Researcher: The target is a cold-shock protein from a Deltaproteobacteria bacterium, possibly one domain of it: MNDVAPPVTAAADDPRSRFYQGTILRLYSGSRSGLVRTGSGRDVPFAMSDVRLLGTDRGFAALREGMQVGFDLGWTSRGRRVTTIRLFD

The starting antibody Fv has heavy (HC) and light (LC) chains, each numbered sequentially: VH: EVQLVESGGGLVRPGRSLRLSCTVSGFTFSNYAMSWVRQAPGKGLEWISFIKSKLRGGTKEYAASVKGRFTISRDDSKNIAYLQMNSLKTEDTAVYYCTRWKPETDPNADDEAMDVWGQGTTVTVSS VL: DIQMTQSPSSLSASVGDRVTITCRTSQDVNKDLAWYQQKPGKAPKLLIFDATKLHTGVPSRFSGSGSGTVFTLTISSLQPEDFAAYYCQQLYYPPLTFGQGTRLEIK

Modelled complex:
Amino acid sequence: MNDVAPPVTAAADDPRSRFYQGTILRLYSGSRSGLVRTGSGRDVPFAMSDVRLLGTDRGFAALREGMQVGFDLGWTSRGRRVTTIRLFD
Amino acid sequence: EVQLVESGGGLVRPGRSLRLSCTVSGFTFSNYAMSWVRQAPGKGLEWISFIKSKLRGGTKEYAASVKGRFTISRDDSKNIAYLQMNSLKTEDTAVYYCTRWKPETDPNADDEAMDVWGQGTTVTVSS
Amino acid sequence: DIQMTQSPSSLSASVGDRVTITCRTSQDVNKDLAWYQQKPGKAPKLLIFDATKLHTGVPSRFSGSGSGTVFTLTISSLQPEDFAAYYCQQLYYPPLTFGQGTRLEIK
Repeated sequence: MNDVAPPVTAAADDPRSRFYQGTILRLYSGSRSGLVRTGSGRDVPFAMSDVRLLGTDRGFAALREGMQVGFDLGWTSRGRRVTTIRLFD
Repeated sequence: EVQLVESGGGLVRPGRSLRLSCTVSGFTFSNYAMSWVRQAPGKGLEWISFIKSKLRGGTKEYAASVKGRFTISRDDSKNIAYLQMNSLKTEDTAVYYCTRWKPETDPNADDEAMDVWGQGTTVTVSS
Repeated sequence: DIQMTQSPSSLSASVGDRVTITCRTSQDVNKDLAWYQQKPGKAPKLLIFDATKLHTGVPSRFSGSGSGTVFTLTISSLQPEDFAAYYCQQLYYPPLTFGQGTRLEIK
């Protein structure tokens, strides 16, 4: 096995300091959406149509309720929502 | 001490250009989003532009009143934020404030607001 | 755009009074609302963020309440240094609009 990982850029380019930290509180599989509980205790919605998902190539299926994630917020047509989710495992 | 110092204001004729600078000190500039807010003489506050930290993608937003004419940018190596103002109109006459947002790197700093303001630089656009 | 209406537009009050300023938004902004104080000739200062949270160094006589479309700023016992203009701002959706301001004057 080649012990040279792919360029470290994929995993090592996203240090935890680049993201807010939160927990997947709820997932709604029918609409491919959910809620992130933030470090300040707010529950912020997301829809996969607005989200850049990082740290996986499996899409929405990689998310689990209770999962610790990195995230960013942004302004969408539906207001301020989660626009980036980063998985760290 | 945290400081934001605006410069580059002055008197200009309509249709001309001006570049404002916001020189920052006392904090790690690259970790912060920035905005420009203006206040016309005797009037209230108007938010006009926003730029995220480059760590968070460096995305920009503009008020409709300036979109297409003004460009926000940043040079993290120099600790300067810029506002390039093209095609100036008389209604652009205002004091222009540079503002810092709450830090984007603190895991509990998901609460947004402009927590530090400069003292402003005056732009007067008249014939 | 989300319209922001403050009431009253101005008021006169005495040192020691309790003062309440209201900000109404044209649509639900959740808790994405801040309050600022501006003294004549000076830059604004942040007072309240996330509708209710007191910014570091702001005296405890200031408080914020509300969510959705109606928000209040309260000064529980007015001090001489509190005579200023006050602005609310929504941070829910750009443009990140301010209220028109409330001028608080000494009686």

Modeller: All structures and outcomes here are computed predictions, plausible but unconfirmed by measurement.

Researcher: What does HC Glu112Leu, in CDR-H3, do?

Modeller: The modelled interface improves, and this becomes the baseline. Glutamate forms a salt bridge with target Arg80, whereas leucine only grazes target Arg42 and Arg80 in a shifted pose. The bridge may not repay the cost of stripping water from an acid here.

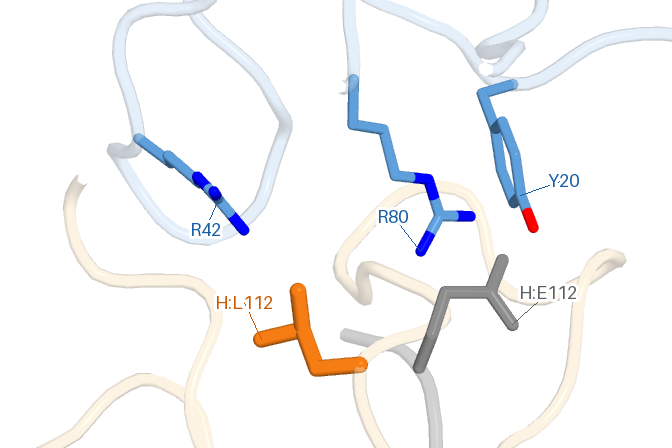
HC Glu112Leu is shown with target Tyr20, Arg42 and Arg80, with the old side chain gray, the new one orange and the target blue. Each close-up shows one of several predicted models, with close polar atoms joined by dashes; only those that persist from model to model count as bonds in the text.

Researcher: And LC Asp32Tyr, in CDR-L1?

Modeller: Computed binding goes down, so the baseline stands. A salt bridge to target Arg42 gives way to a ring lying against target Arg80, while HC Asn108 gains contact with target Ser40. In this setting, the new packing apparently cannot replace the charge pair.

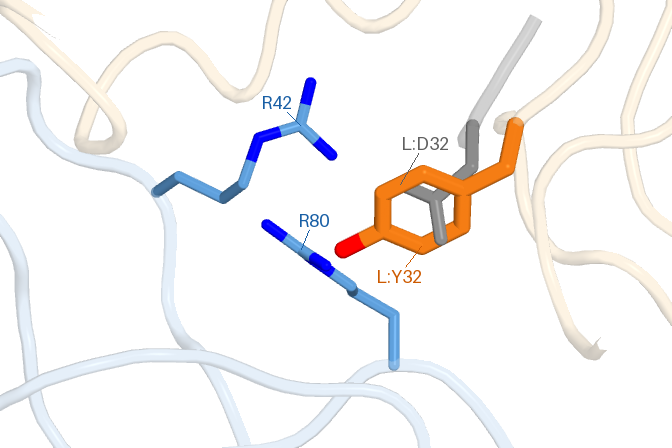
LC Asp32Tyr is shown with target Arg42 and Arg80.

Researcher: What about LC Pro94Leu, in CDR-L3?

Modeller: It is favored by the calculation and carried forward. Both residues rest on target Trp75, but the longer, more flexible leucine may fit the indole better. The pose also shifts, bringing LC Tyr92 against target Arg80 and LC Tyr93 against target Arg78 and Gly79. Meanwhile, LC Tyr92 lets go of target Arg78, and HC Glu61 leaves target Trp75.

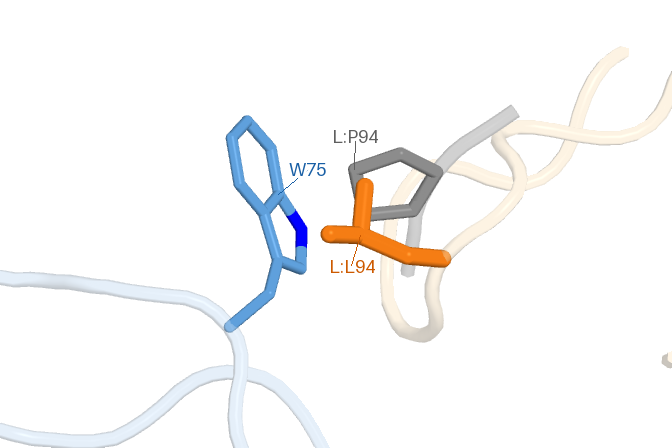
LC Pro94Leu is shown with target Trp75.

Researcher: How do HC Leu55Thr and Gly57Tyr fare together in CDR-H2?

Modeller: Computed binding is essentially unchanged, and neither is kept. Threonine retains leucine's contact with target Arg18 and adds a hydrogen bond through its backbone. Where glycine has no lasting contact, tyrosine reaches target Val8, Thr9, Ala10 and Arg18 and hydrogen-bonds to target Asp14. The extra contacts bring no evident benefit.

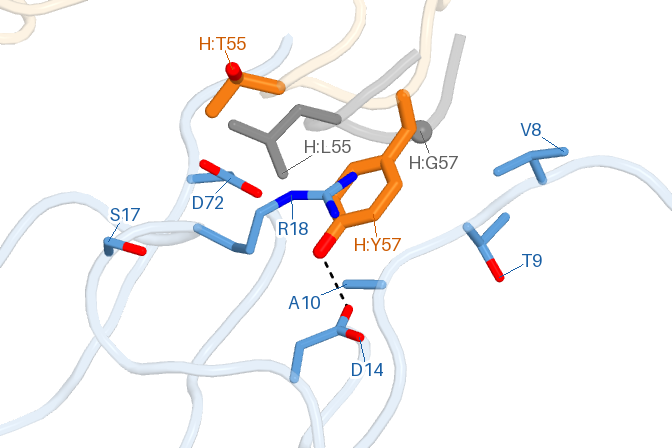
HC Leu55Thr and Gly57Tyr are shown with target residues including Val8, Thr9, Ala10, Asp14 and Arg18.

Researcher: And HC Lys52Val with Arg56His, in the same loop?

Modeller: The modelled interface deteriorates, so both are dropped. Valine cannot make lysine's hydrogen bond to the target Leu73 backbone. Histidine still lies against target Phe19 and Tyr20, but loses arginine's bond to the target Arg18 backbone and replaces the salt bridge to target Asp72 with a hydrogen bond. The pose moves too. Long donors seem useful here, though either mutation could be responsible.

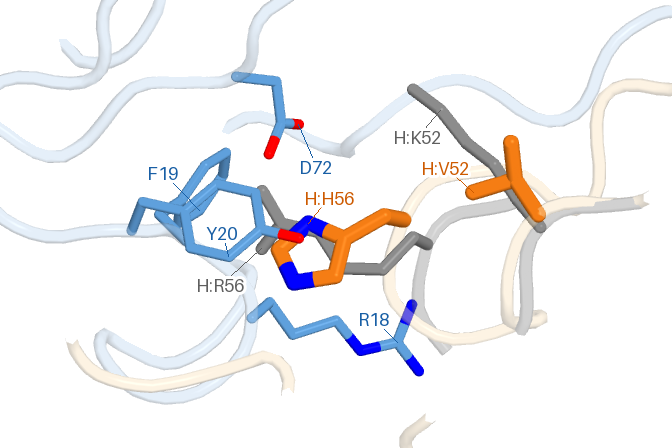
HC Lys52Val and Arg56His are shown with target Arg18, Phe19, Tyr20 and Asp72, the old binder overlaid on the new pose.

Researcher: What happens with LC Leu91Phe, in CDR-L3?

Modeller: It is computed to be about neutral, and leucine stays. Either residue hydrogen-bonds to target Trp75 through its own backbone, which probably explains why the swap matters little.

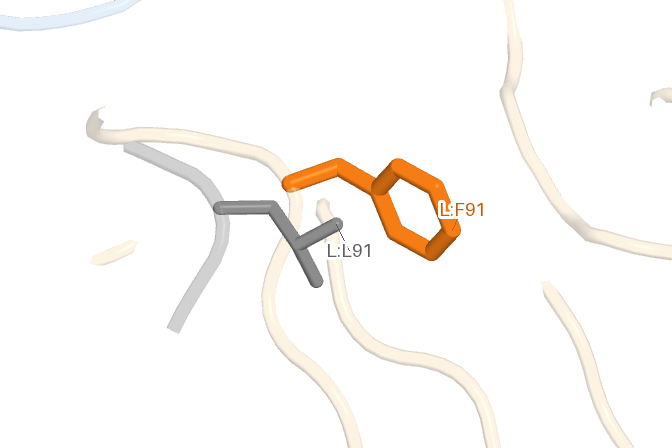
LC Leu91Phe is shown with no target residue near enough to draw.

Researcher: And HC Leu55Gln by itself?

Modeller: Computed binding stays about level, so the baseline holds. The pose shifts, and packing against target Arg18 is exchanged for a hydrogen bond from the glutamine backbone. Together with the threonine variant, this suggests the position need not be hydrophobic.

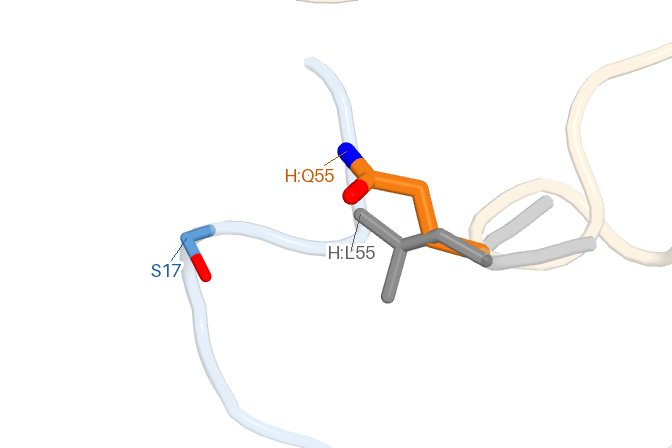
HC Leu55Gln is shown with target Ser17, the old binder overlaid on the new pose.

Researcher: What about HC Glu104Ser, in CDR-H3?

Modeller: The calculation has no real preference, and glutamate remains. Both residues merely brush target Tyr20. In the altered pose, HC Lys52 pairs with target Asp72 and HC Asn108 hydrogen-bonds to target Ser40, without a net gain.

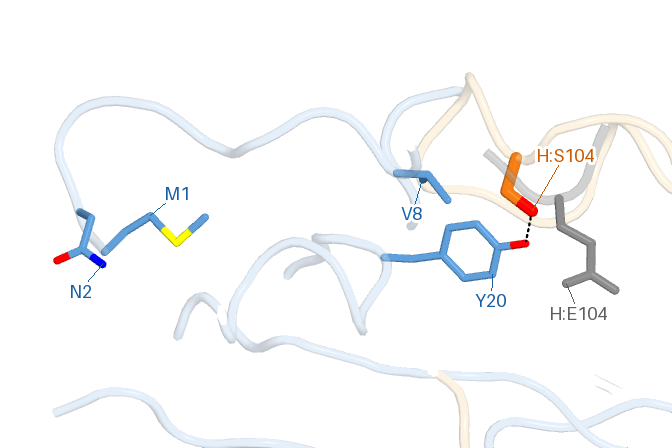
HC Glu104Ser is shown with target Met1, Asn2, Val8 and Tyr20.

Researcher: Suppose LC Asp32Tyr is combined with LC Tyr93Phe, in CDR-L3?

Modeller: This variant is more likely to bind, by the model, and both mutations join the baseline. LC position 32 trades salt bridges with target Arg42 and Arg80 for packing against the latter. LC Phe93 keeps the contacts with target Arg78 and Gly79 without a hydroxyl.

Elsewhere, HC Pro107 meets target Ser40, while HC Asp110 loses its bond to that serine, touches target Leu73 and pairs with target Arg80. HC Arg56 loses its bridge to target Asp72. Since LC Asp32Tyr alone is disfavored on an earlier baseline, the gain could reflect the phenylalanine, the combination or the presence of LC Leu94.

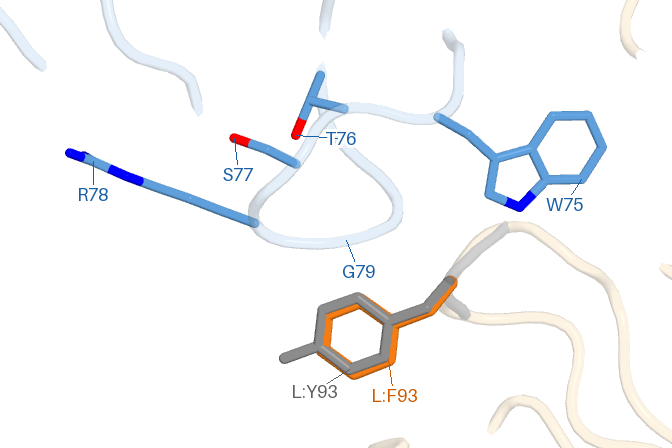
LC Tyr93Phe is shown with target Trp75 through Gly79.

Researcher: How about HC Glu104Asp with LC Leu94Glu?

Modeller: The pair is computed to be unfavorable and is set aside. HC Asp104 engages target Tyr20 more closely, adding a backbone hydrogen bond, and LC Tyr32 reaches target Arg42. LC Glu94 still lies on target Trp75, and holding a charge against that ring plausibly outweighs those gains, though its effect is not isolated.

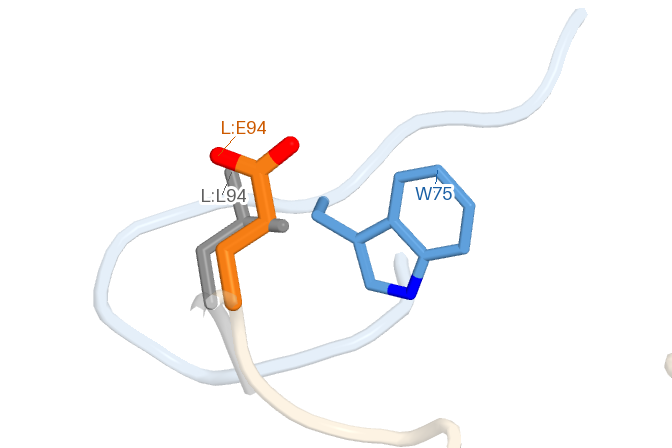
LC Leu94Glu is shown with target Trp75.

Researcher: And LC Leu94Arg alone?

Modeller: Computed binding goes down, so leucine stays. Arginine scarcely meets target Trp75, where leucine sits against it. With the glutamate variant, this suggests a preference for a nonpolar side chain over either charge.

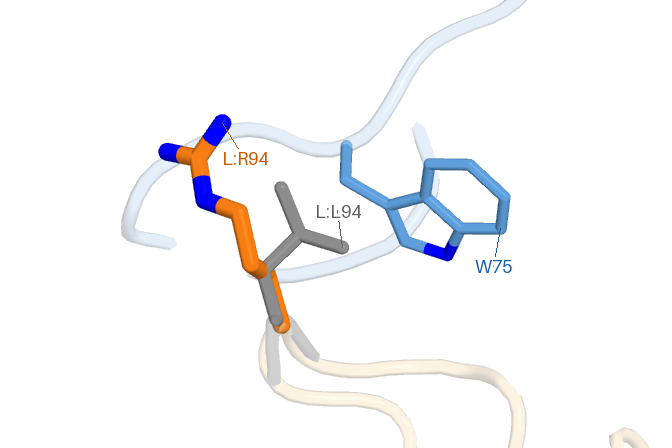
LC Leu94Arg is shown with target Trp75.

Researcher: What do HC Leu112Asp and LC Phe93Leu do?

Modeller: They are disfavored by the calculation and not retained. Aspartate replaces packing on target Arg80 with a salt bridge, and LC Leu93 touches target Ser77 instead of Arg78 and Gly79. The shifted pose restores some earlier bonds, but HC Asp110 loses its backbone bond to target Arg42 and its contact with target Leu73. This fits an acid being less suitable at HC position 112, although losing the LC ring may also matter.

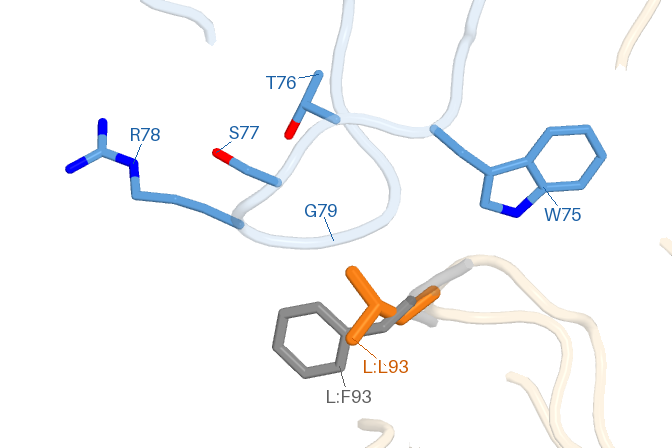
LC Phe93Leu is shown with target Trp75 through Gly79.

Researcher: And HC Asp110Ser with Leu112Lys, both in CDR-H3?

Modeller: The variant is less likely to bind, by the model, and the baseline stands. Serine keeps contact with target Leu73 but gives up target Arg42 and Arg80. Lysine abandons leucine's packing and puts positive charge near target Arg42, whose bridge to HC Asp111 disappears as the pose moves. Making the loop more positive probably suits these arginines poorly.

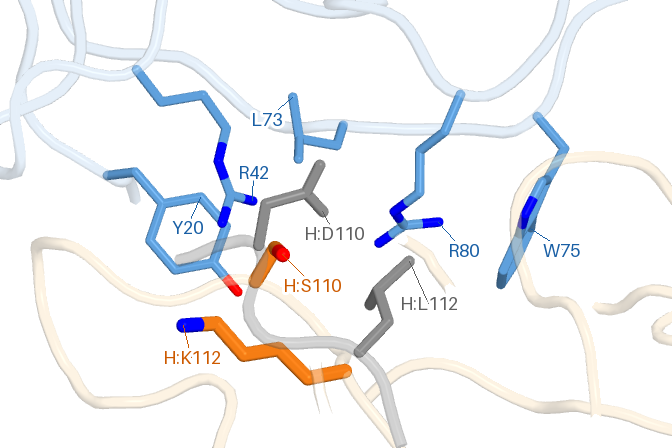
HC Asp110Ser and Leu112Lys are shown with target Tyr20, Arg42, Leu73, Trp75 and Arg80.

Researcher: What about HC Ala109Asp, in CDR-H3, with LC Tyr32Asp?

Modeller: The modelled interface deteriorates sharply, and neither is kept. HC position 109 exchanges packing on target Tyr20 for hydrogen bonds to target Tyr20 and Ser40 and a bridge to target Arg42. LC Asp32 only skims target Arg42 and Arg80, losing the ring's packing. In the shifted pose, HC Asp111 loses its bridge to target Arg42, and HC Arg56 its bond to target Arg18. New polar contacts may be displacing established ones, but the two mutations cannot be separated.

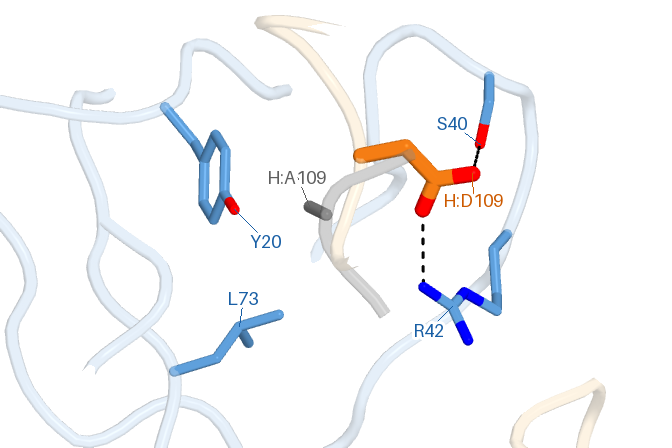
HC Ala109Asp is shown with target Tyr20, Ser40, Arg42 and Leu73.

Researcher: And HC Ala109Asn alone?

Modeller: Computed binding hardly changes, and alanine stays. Asparagine loosens the contact with target Tyr20, while HC Pro107 moves from target Ser40 to Tyr20 and Gln21. That may offset other losses, including the contact between HC Trp101 and target Trp75.

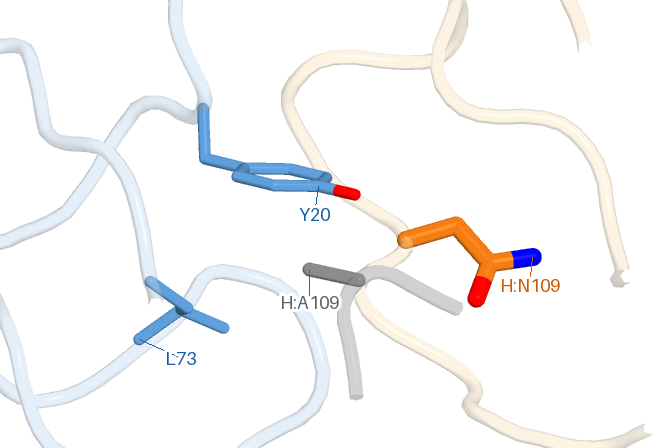
HC Ala109Asn is shown with target Tyr20 and Leu73.

Researcher: How does LC Tyr32Phe fare with LC Leu96Ser, in CDR-L3?

Modeller: The pair is computed to be strongly unfavorable and is dropped. Phenylalanine keeps contact with target Arg80 and adds target Arg42, but serine loses leucine's hold on target Trp75. The pose changes, and HC Phe50 leaves that tryptophan too. Disrupting its nonpolar surroundings is the likelier cause, though the missing tyrosine hydroxyl could contribute.

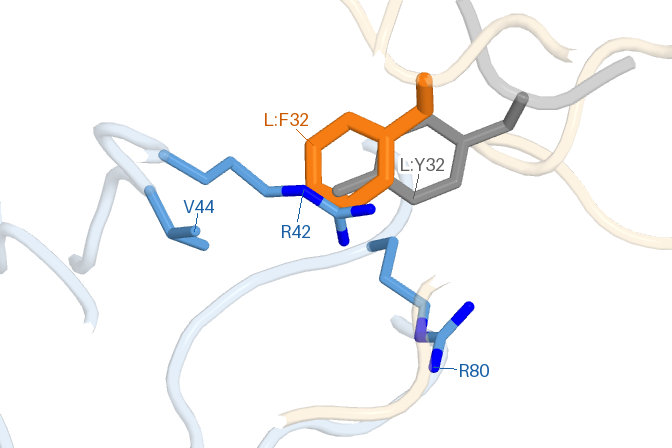
LC Tyr32Phe is shown with target Arg42, Val44 and Arg80.

Researcher: Which design comes out best overall?

Modeller: The one carrying HC Glu112Leu with LC Asp32Tyr, Tyr93Phe and Pro94Leu, which the calculation favors far above the start: VH: EVQLVESGGGLVRPGRSLRLSCTVSGFTFSNYAMSWVRQAPGKGLEWISFIKSKLRGGTKEYAASVKGRFTISRDDSKNIAYLQMNSLKTEDTAVYYCTRWKPETDPNADDLAMDVWGQGTTVTVSS VL: DIQMTQSPSSLSASVGDRVTITCRTSQDVNKYLAWYQQKPGKAPKLLIFDATKLHTGVPSRFSGSGSGTVFTLTISSLQPEDFAAYYCQQLYFLPLTFGQGTRLEIK

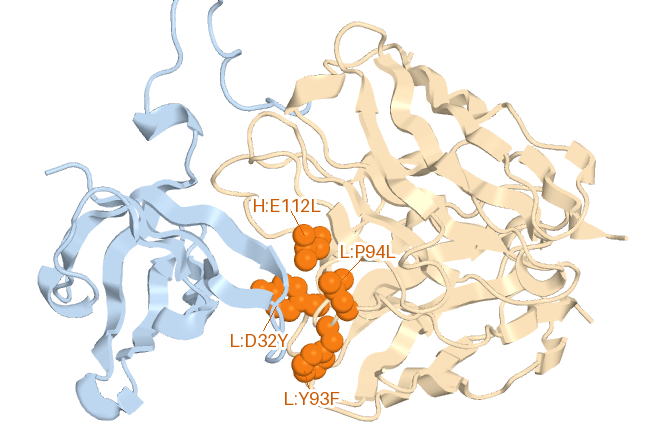
The final complex is shown with the target pale blue, the binder pale orange and the mutated side chains as orange spheres.

Researcher: What does this target want from a binder?

Modeller: The predictions favor surrounding target Trp75 with nonpolar side chains: HC Phe50 and Trp101, and LC Leu94 and Leu96. Target Arg42 and Arg80 appear to need both charge pairing and packing, with acids at HC positions 110 and 111 and LC position 50, while HC Leu112, LC Tyr32 and LC Tyr92 lie against target Arg80. The favored design also sets an aromatic ring at LC position 93 against target Arg78 and Gly79, and reaches the target backbone with the long donors HC Lys52 and Arg56.

The model argues against charge at LC position 94 or HC position 112, a small polar residue at LC position 96, and shortening those donors, though much of that evidence comes from paired mutations. HC positions 55 and 104 and LC position 91 look more tolerant, and added contacts alone do not reliably raise predicted binding.